Editing a minibinder against a DUF3168 protein

The target was a DUF3168 domain-containing protein from a Micromonosporaceae bacterium.

Target sequence: MARATIIERMISKGQLVPYLFAQDAVADAQTAVAMNIMETTATTSTLPVTEYVIPWDFEVVGISIVSSEARTAGTLTVDATIDGTVTGLQAILDATNTIRDTGIQVRGSDVALAGARIGVKLTTASWTPVTGDIAVVVYAIVSLENI

Starting minibinder: HSKKEEMKQLARYNQQLTPEFFRLLEKMKRDGGNWSDEEVERLEQLSNMMQETARQMMELAQDAQ

In silico complex, binder last:
Amino acid sequence: MARATIIERMISKGQLVPYLFAQDAVADAQTAVAMNIMETTATTSTLPVTEYVIPWDFEVVGISIVSSEARTAGTLTVDATIDGTVTGLQAILDATNTIRDTGIQVRGSDVALAGARIGVKLTTASWTPVTGDIAVVVYAIVSLENI
Amino acid sequence: HSKKEEMKQLARYNQQLTPEFFRLLEKMKRDGGNWSDEEVERLEQLSNMMQETARQMMELAQDAQ
């Protein structure tokens, strides 16, 4: 029986969990706008839900962005947040990465206790086109040490 | 479909798995180590499916060169 070995392996590695954020028809002139966790346009949500509450200790380790349309001008920046505070982990659509980008964080940098919240803040600067949709994923490693 | 739509589909699948994963973790924590074989196997199954989903999402965001 390898039951104890299975649980010990999961404890030693933690559990990778991806957290989705989205915005359709991404507008220019957004400054650190909290992204919704559901598919909405910026103009259609009357009660935005912008953060995931994580019930176990965790670490934010990565961020990805994919757009439906390639950039034609400007920059689009997404910053991972913990409890509303930017972590320095970001992905950027720009002249080099026009449709997708990924950022990776140094392990140990963005650790949080159970009950903390993961979010994304979006900034657009001279951004076109304003017809594209984006999906942003923050990757966390959830600690199973307290199982 | 676009890479963005594939990403959203994978995230929706993960959204179905993640609540069950955390509910099972909370139950197992309350049980204090007295876990059935079925609970351990289900936790591992959920873990593997979530990890595969995250791997696919990472691939979608990477440059294909």

Every structure and effect on binding described here is a plausible estimate from computer prediction, not a measurement.

The first mutant was K8S+F22Q+M50L. The binder's K8 had formed a salt bridge with the target's E39, while F22 lay against target P55, W56 and V142, and M50 against V17. Predicted affinity fell sharply. S8 only grazed target M38, Q22 lost V142, and L50 shifted to the target's Q15. A polar amide probably suited that greasy patch poorly, though the edits could not be judged separately.

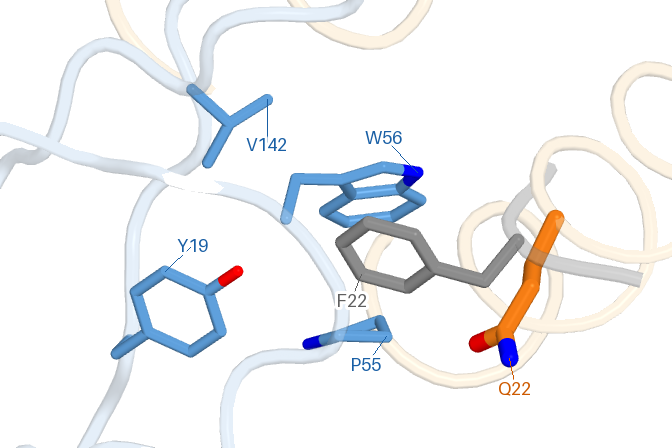
F22Q near target P55, W56 and V142, with the old side chain in gray, the new one in orange and target residues in blue. The close-ups each come from a single predicted structure, whose polar contacts are dashed; only those that persist from model to model count as bonds in the text.

Q16A+V40A+Q62M was also made from the starting design. In the binder's second helix, V40 had rested on target R3, I6 and I7; Q16 had no lasting contact and Q62 just brushed R100. The calculation strongly disfavored this mutant. A40 reached only R3, and the other edits changed little at the interface. Alanine was probably too short to cover the isoleucines of the target helix.

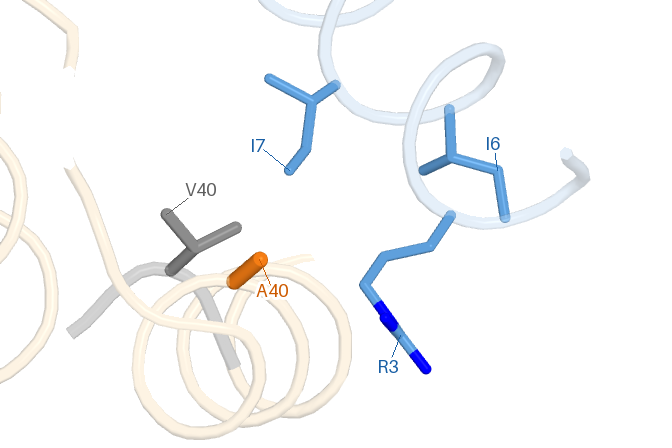
V40A beside target R3, I6 and I7.

K8V+F22I+M58N replaced the binder's salt bridge to target E39, its ring near W56, and the methionine lying on L16 and Y139. The modelled interaction became much weaker. V8 touched target L20 and E39 without pairing charges, I22 kept only W56, and N58 hardly reached Y139. Shorter side chains at 22 and 58 likely left hydrophobic surface uncovered.

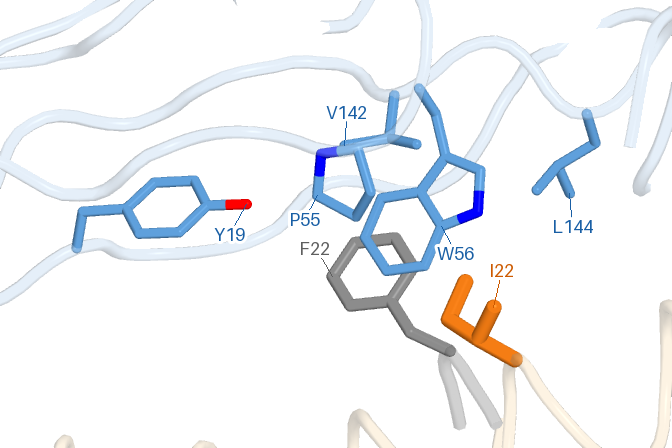
F22I among target P55, W56, V142 and L144.

N14G+F21Y+L25Q altered the binder's first helix, where N14 had touched target P18, F21 the target's Q15, and L25 the hydrophobic group of W56, L144 and I147. Predicted affinity dropped steeply. No reliable binding geometry emerged, so there were no new contacts to read. Glycine may have loosened the helix, and glutamine may have been too polar for the leucine's site.

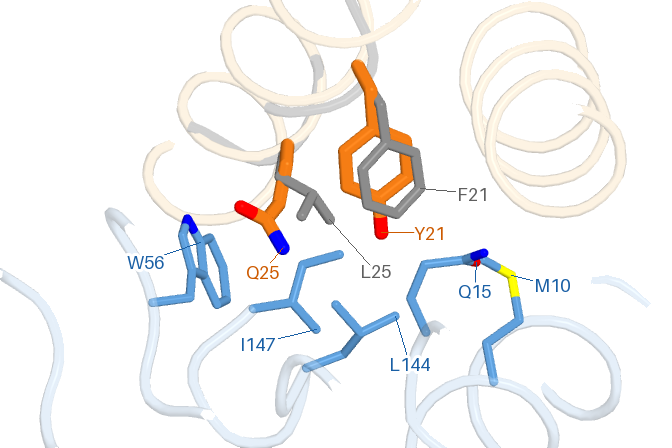
L25Q and F21Y, overlaid on the earlier design's pose, near target Q15, W56, L144 and I147.

Next came K4P+S47N+M58F. The binder's K4 had stretched along target V66 to S68 and D133 to A135, forming a salt bridge with D133. S47 had hydrogen-bonded to the target's Q15, and M58 had touched L16 and Y139. Predicted affinity rose, and this became the best design so far. P4 sat against target V66, S67, S68 and I134, and N47 kept a hydrogen bond to Q15 while adding M10. F58 spread over T102, I104 and Y139, with a backbone hydrogen bond to Y139. The broad ring plausibly covered the target's strands better, and proline is often tolerated at the start of a helix. The salt bridges to D133 and E39 both vanished, suggesting neither was essential.

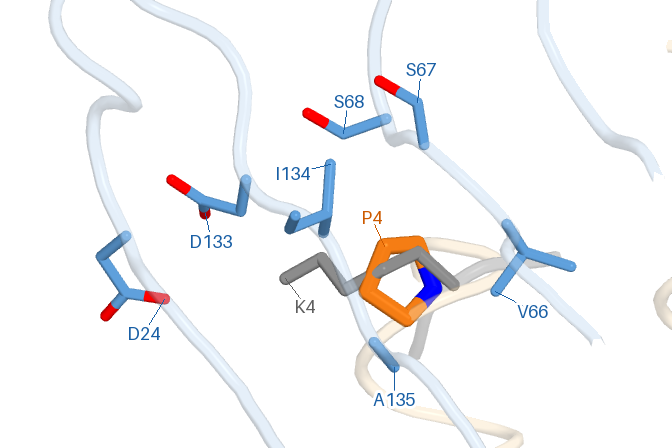
K4P beside target V66, S67, S68, D133 and I134.

On that new background, A11K+F22L+E44D changed an alanine touching target L20, a glutamate skimming I6 and M10, and F22, now nestled among V17, W56, V142, L144 and I147. The modelled interaction weakened greatly. K11 gained a hydrogen bond to the backbone of target P18 and touched P18, L20 and M38, while D44 stayed marginal. L22 retained only W56, which suggested that hydrophobic character was not enough without the reach of a ring.

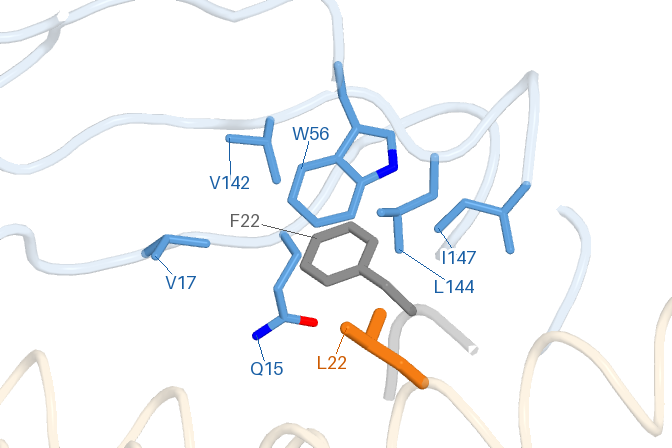
F22L among target V17, W56, V142, L144 and I147.

K3Y+F22W+Q51Y placed large aromatics where the binder's K3 had touched target V66, F22 had filled the W56 patch, and Q51 had hydrogen-bonded to the target's Q15. This mutant was disfavored by the calculation. Y3 added target I99 and R100, and W22 kept most of the patch, exchanging V17 for Q15. Y51 lay on L16 but gave up the hydrogen bond. That loss, or crowding by tryptophan, may have outweighed the added packing.

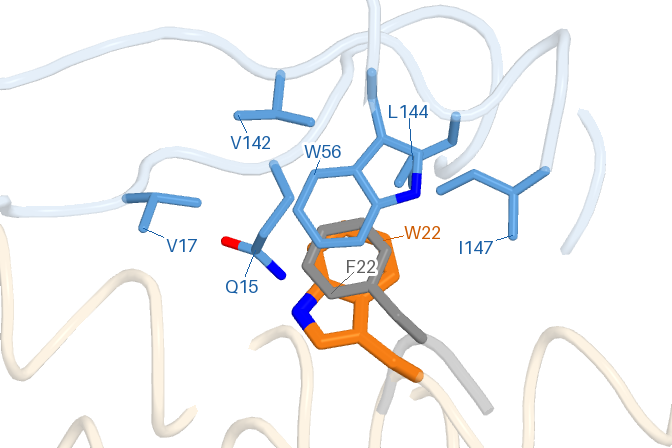
F22W among target Q15, V17, W56, V142, L144 and I147.

In R12H+N14D+W35R+L60F, the outgoing R12 had touched target M38 and paired with E39, N14 had touched P18, the loop residue W35 had covered A4 and I7, and L60 had grazed V66 and R100. Predicted affinity fell. H12 lost the salt bridge, D14 stayed on target P18, and F60 gained packing on V66 and a backbone hydrogen bond to R100. R35 scarcely met R3 and I7; a positive side chain was probably a poor cover for a nonpolar spot beside a target arginine.

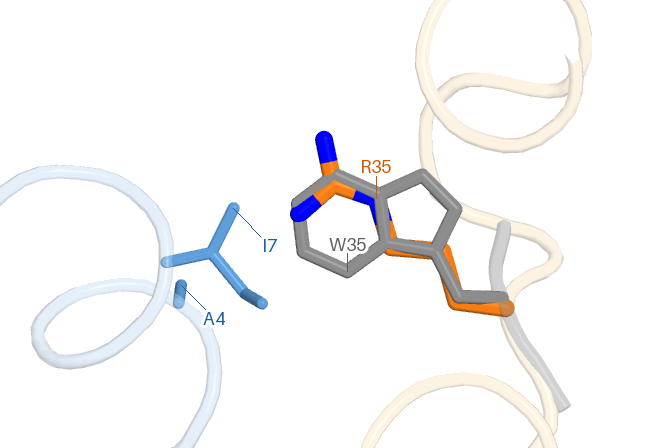
W35R beside target A4 and I7.

N14G+K29E+L60A replaced N14 on target P18, the loosely engaged L60, and K29, which had lain on I11 and I147 and hydrogen-bonded to the backbone of L144, E145 and I147. The result was a far weaker modelled interaction. G14 and A60 made only glancing contact. E29 kept target I11 but lost the hydrogen bonds and sat near E145, like charge against like. Lysine can donate hydrogen bonds to backbone carbonyls and glutamate cannot, which likely mattered at the target's C-terminal tail.

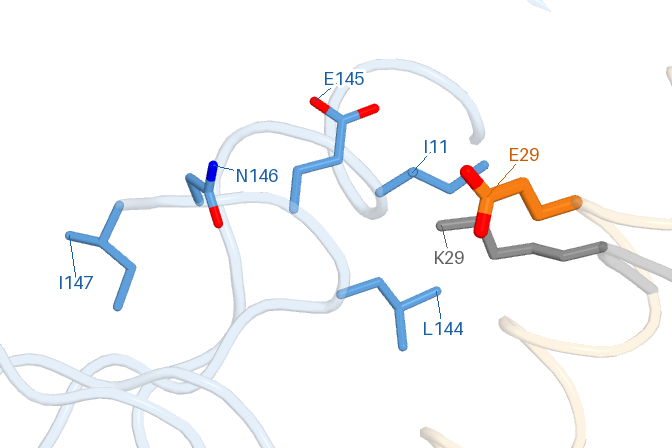
K29E near target I11, L144, E145 and I147.

M7I+L25K+K29A+F58L touched several patches. The binder's M7 had lain on target V66, A135 and V137, L25 on I11 and L144, K29 on the tail, and F58 on T102, I104 and Y139. Predicted affinity declined. The binder's I7 lost V137, A29 let go of the tail, and L58 kept only Y139. K25 preserved the leucine's contacts and hydrogen-bonded to the backbone of target K13, so the reduced reach at the other positions seemed the likelier cost.

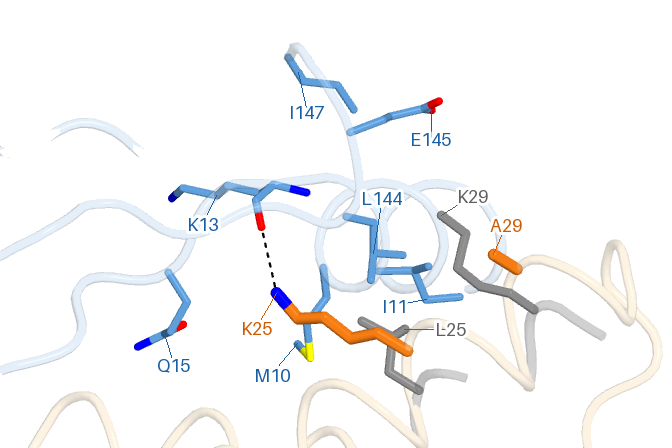
L25K and K29A near target I11, K13, L144, E145 and I147.

K3R+V40Q+L43E+M50G edited the binder's K3 on target V66, along with V40 on R3 and I7, L43 on M10, and M50 on the target's Q15. It was heavily disfavored by the calculation. The new arginine sat close to target R100, and G50 lost steady contact. Q40 hydrogen-bonded to the backbone of M1 and E43 paired with R9, both also touching I6. These polar links apparently did not repay the lost packing on I7 and M10, and glycine may have destabilized the second helix.

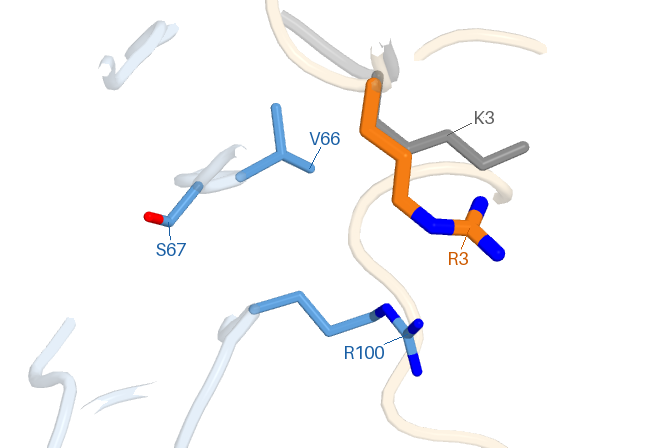
K3R near target V66, S67 and R100.

For F21E+K29H+L43N+Q62S, the old F21 had touched the target's M10, Q15 and L144, K29 the tail, L43 also M10, and Q62 just the edges of R100 and T102. Predicted affinity fell a long way. The mutant could not be placed on the target with confidence. One possible reason was that both hydrophobic partners of target M10 had turned polar at once.

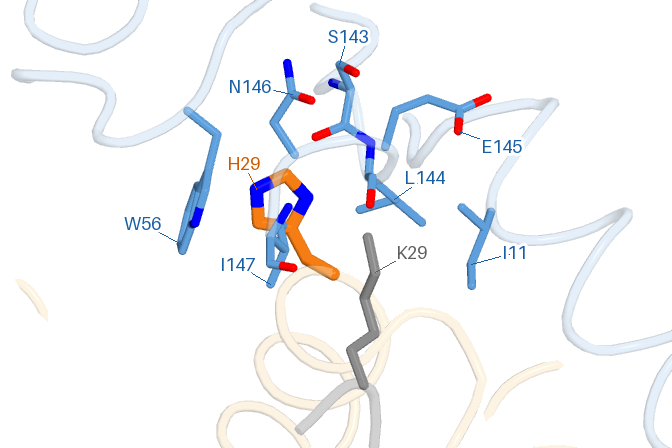
K29H, overlaid on the earlier design's pose, near target I11, L144, E145 and I147.

Q15L+E26D+V40I+D63R changed the binder's Q15, which had brushed target M38 and Y52, E26 on I147, V40 on R3 and I7, and D63, which had skimmed R100. The modelled interaction got much weaker. L15 settled on target Y19 and Y52, I40 kept the valine's contacts, and R63 made a backbone hydrogen bond to R100. However, the shorter D26 lost I147, and the unedited K29 lost much of its hold on the tail. Binder E26 may have helped position that tail.

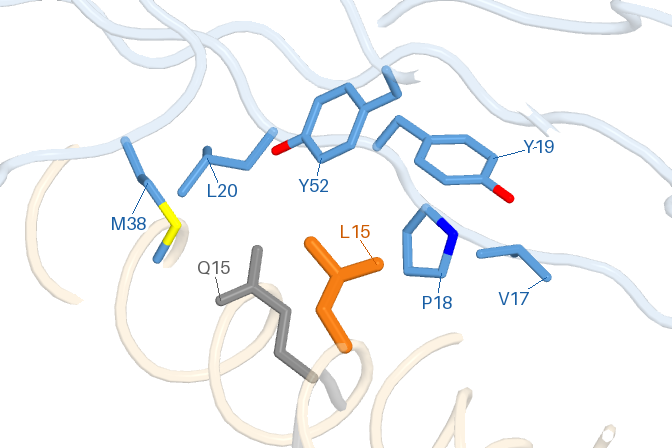
Q15L near target Y19, M38 and Y52.

F21M+E26D+A61F replaced the ring on the target's M10, Q15 and L144, the glutamate on I147, and a small alanine set against S64. The calculation disfavored it by a wide margin. With no trustworthy pose, the cause remained uncertain, but phenylalanine may have been too bulky to lie so near the target strand.

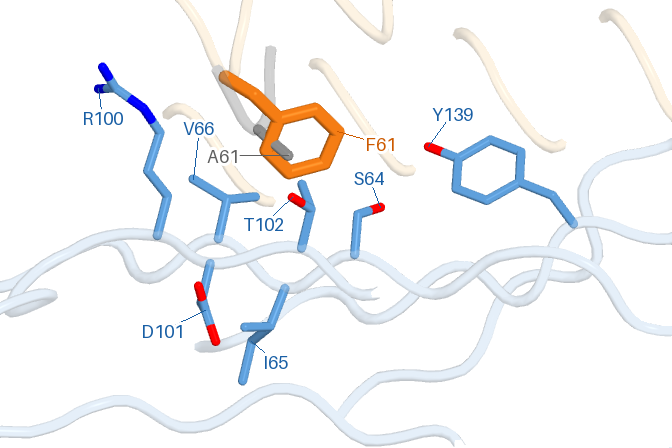
A61F near target S64, V66, R100 and Y139.

S2T+A11Q+A64P+Q65N combined an edit at the binder's A11, on target L20, with edits at the chain ends, where S2 had grazed S68, A64 had grazed R100 and Q65 had no stable partner. The modelled interaction got stronger, and the mutant was carried forward as the best design so far. T2 rested on target S68, and Q11 hydrogen-bonded to the backbone of P18 while touching P18, L20 and M38. P64 and N65 added little contact. Glutamine plausibly satisfied an exposed backbone group. K11 had made the same contacts in a disfavored mutant, although that one also carried F22L.

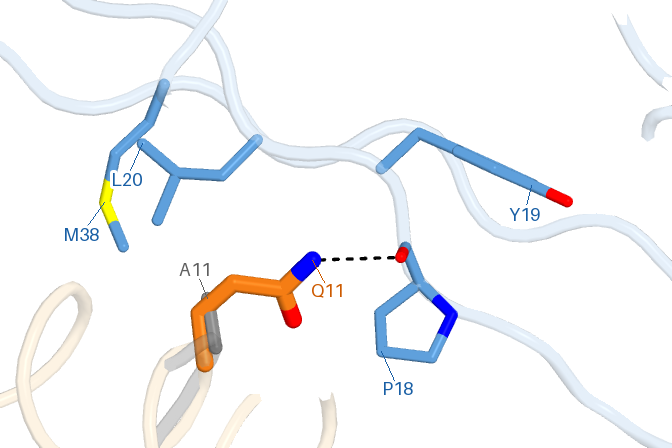
A11Q beside target P18, L20 and M38.

E26D+S36Q+E44Q+F58Q was built on this design. The binder's E26 had touched target I147, S36 had made a backbone hydrogen bond to R3, E44 had touched I6, and F58 had spanned T102, I104 and Y139. Predicted affinity went down. D26, Q36 and Q44 barely met the target, and Q58 kept only Y139. K29 again lost hydrogen bonds to the tail alongside D26, supporting the idea that the glutamate's length helped there.

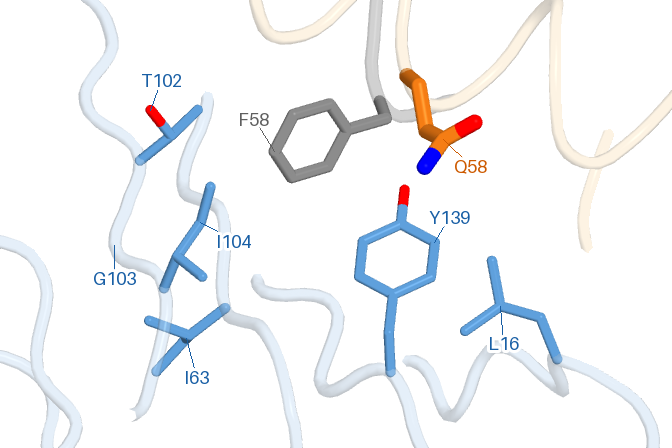
F58Q near target T102, I104 and Y139.

P4M+A54Y+F58Y+A61H enlarged the binder's P4, on target V66 to S68 and I134, as well as A54 on L16, F58 on the Y139 patch, and A61 on S64. A much weaker modelled interaction followed. M4 shifted to target D133, I134 and A135, while Y54 hydrogen-bonded to the backbone of L16 and H61 to S64. Yet Y58 had no steady contact, and the binder's K3 and M7 left V66. The added bulk may have pushed the helices out of place.

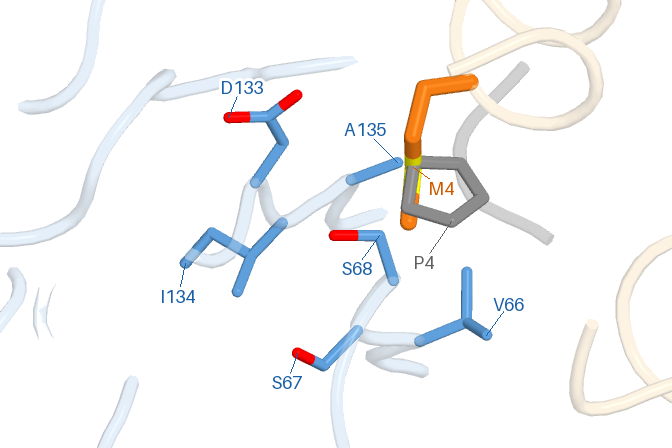
P4M near target V66, S67, S68, D133, I134 and A135.

In P4A+M7I+K8G+A61L, the old P4 had sat by target V66 to S68, M7 on L20, V66, A135 and V137, K8 on L20 and M38, and A61 on S64. Predicted affinity fell markedly. No dependable complex was obtained. Glycine and a branched isoleucine could have weakened the first helix, while leucine could have crowded target S64.

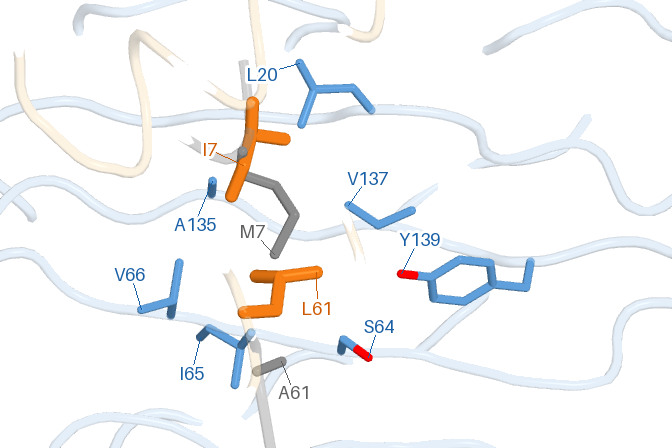
A61L and M7I near target L20, S64, V66, A135 and V137.

K8I+L25A+M57E+F58Y changed the binder's K8 on target L20 and M38, L25 on I11 and L144, M57 on P18 and V137, and F58 on the Y139 patch. The calculation came out strongly against it. The binding geometry was too uncertain to interpret, though burying glutamate against proline and valine was probably costly, as was shortening L25.

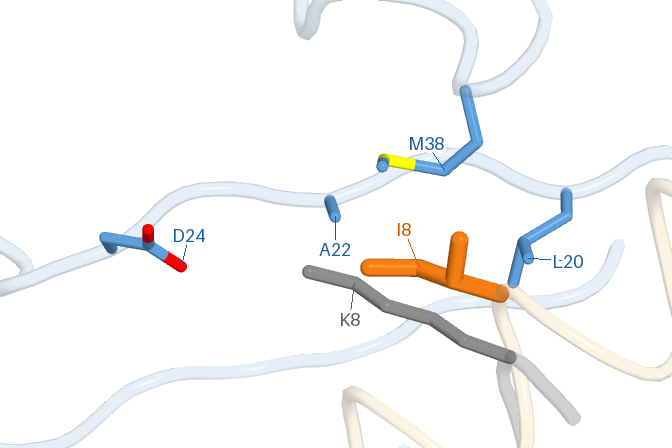
K8I near target L20, A22, D24 and M38.

The best design overall carried S2T+K4P+A11Q+S47N+M58F+A64P+Q65N. Its interface was predicted with confidence, and its predicted affinity was far above that of the start.

Final sequence: HTKPEEMKQLQRYNQQLTPEFFRLLEKMKRDGGNWSDEEVERLEQLNNMMQETARQMFELAQDPN

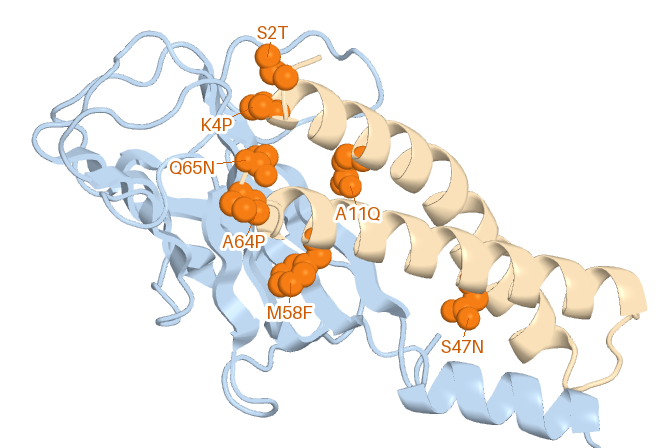
The final complex, with the target in pale blue, the binder in pale orange and side chains that differ from the start as orange spheres.

Because edits always came in groups, the preferences at single positions remained inferences. The predictions favored a broad hydrophobic interface, with phenylalanine at binder position 22 against the target's W56 patch and at 58 against T102, I104 and Y139. They favored nonpolar cover for the target helix from F21, W35, V40 and L43, a long aliphatic side chain at 25, and methionines at 7 and 57 over target V137. Compact residues suited the tighter sites: proline at 4 and alanine at 54 and 61.

The favored polar residues reached specific target partners: Q11 to the backbone of P18, N47 to the target's Q15, D37 to R3, and K29, with E26 nearby, to the C-terminal tail. The predictions disfavored mutants that shortened the hydrophobic anchors or made them polar, put glycine in a helix, added bulk near target S64, or placed a negative charge at binder position 29. New hydrogen bonds and salt bridges generally did not make up for lost packing.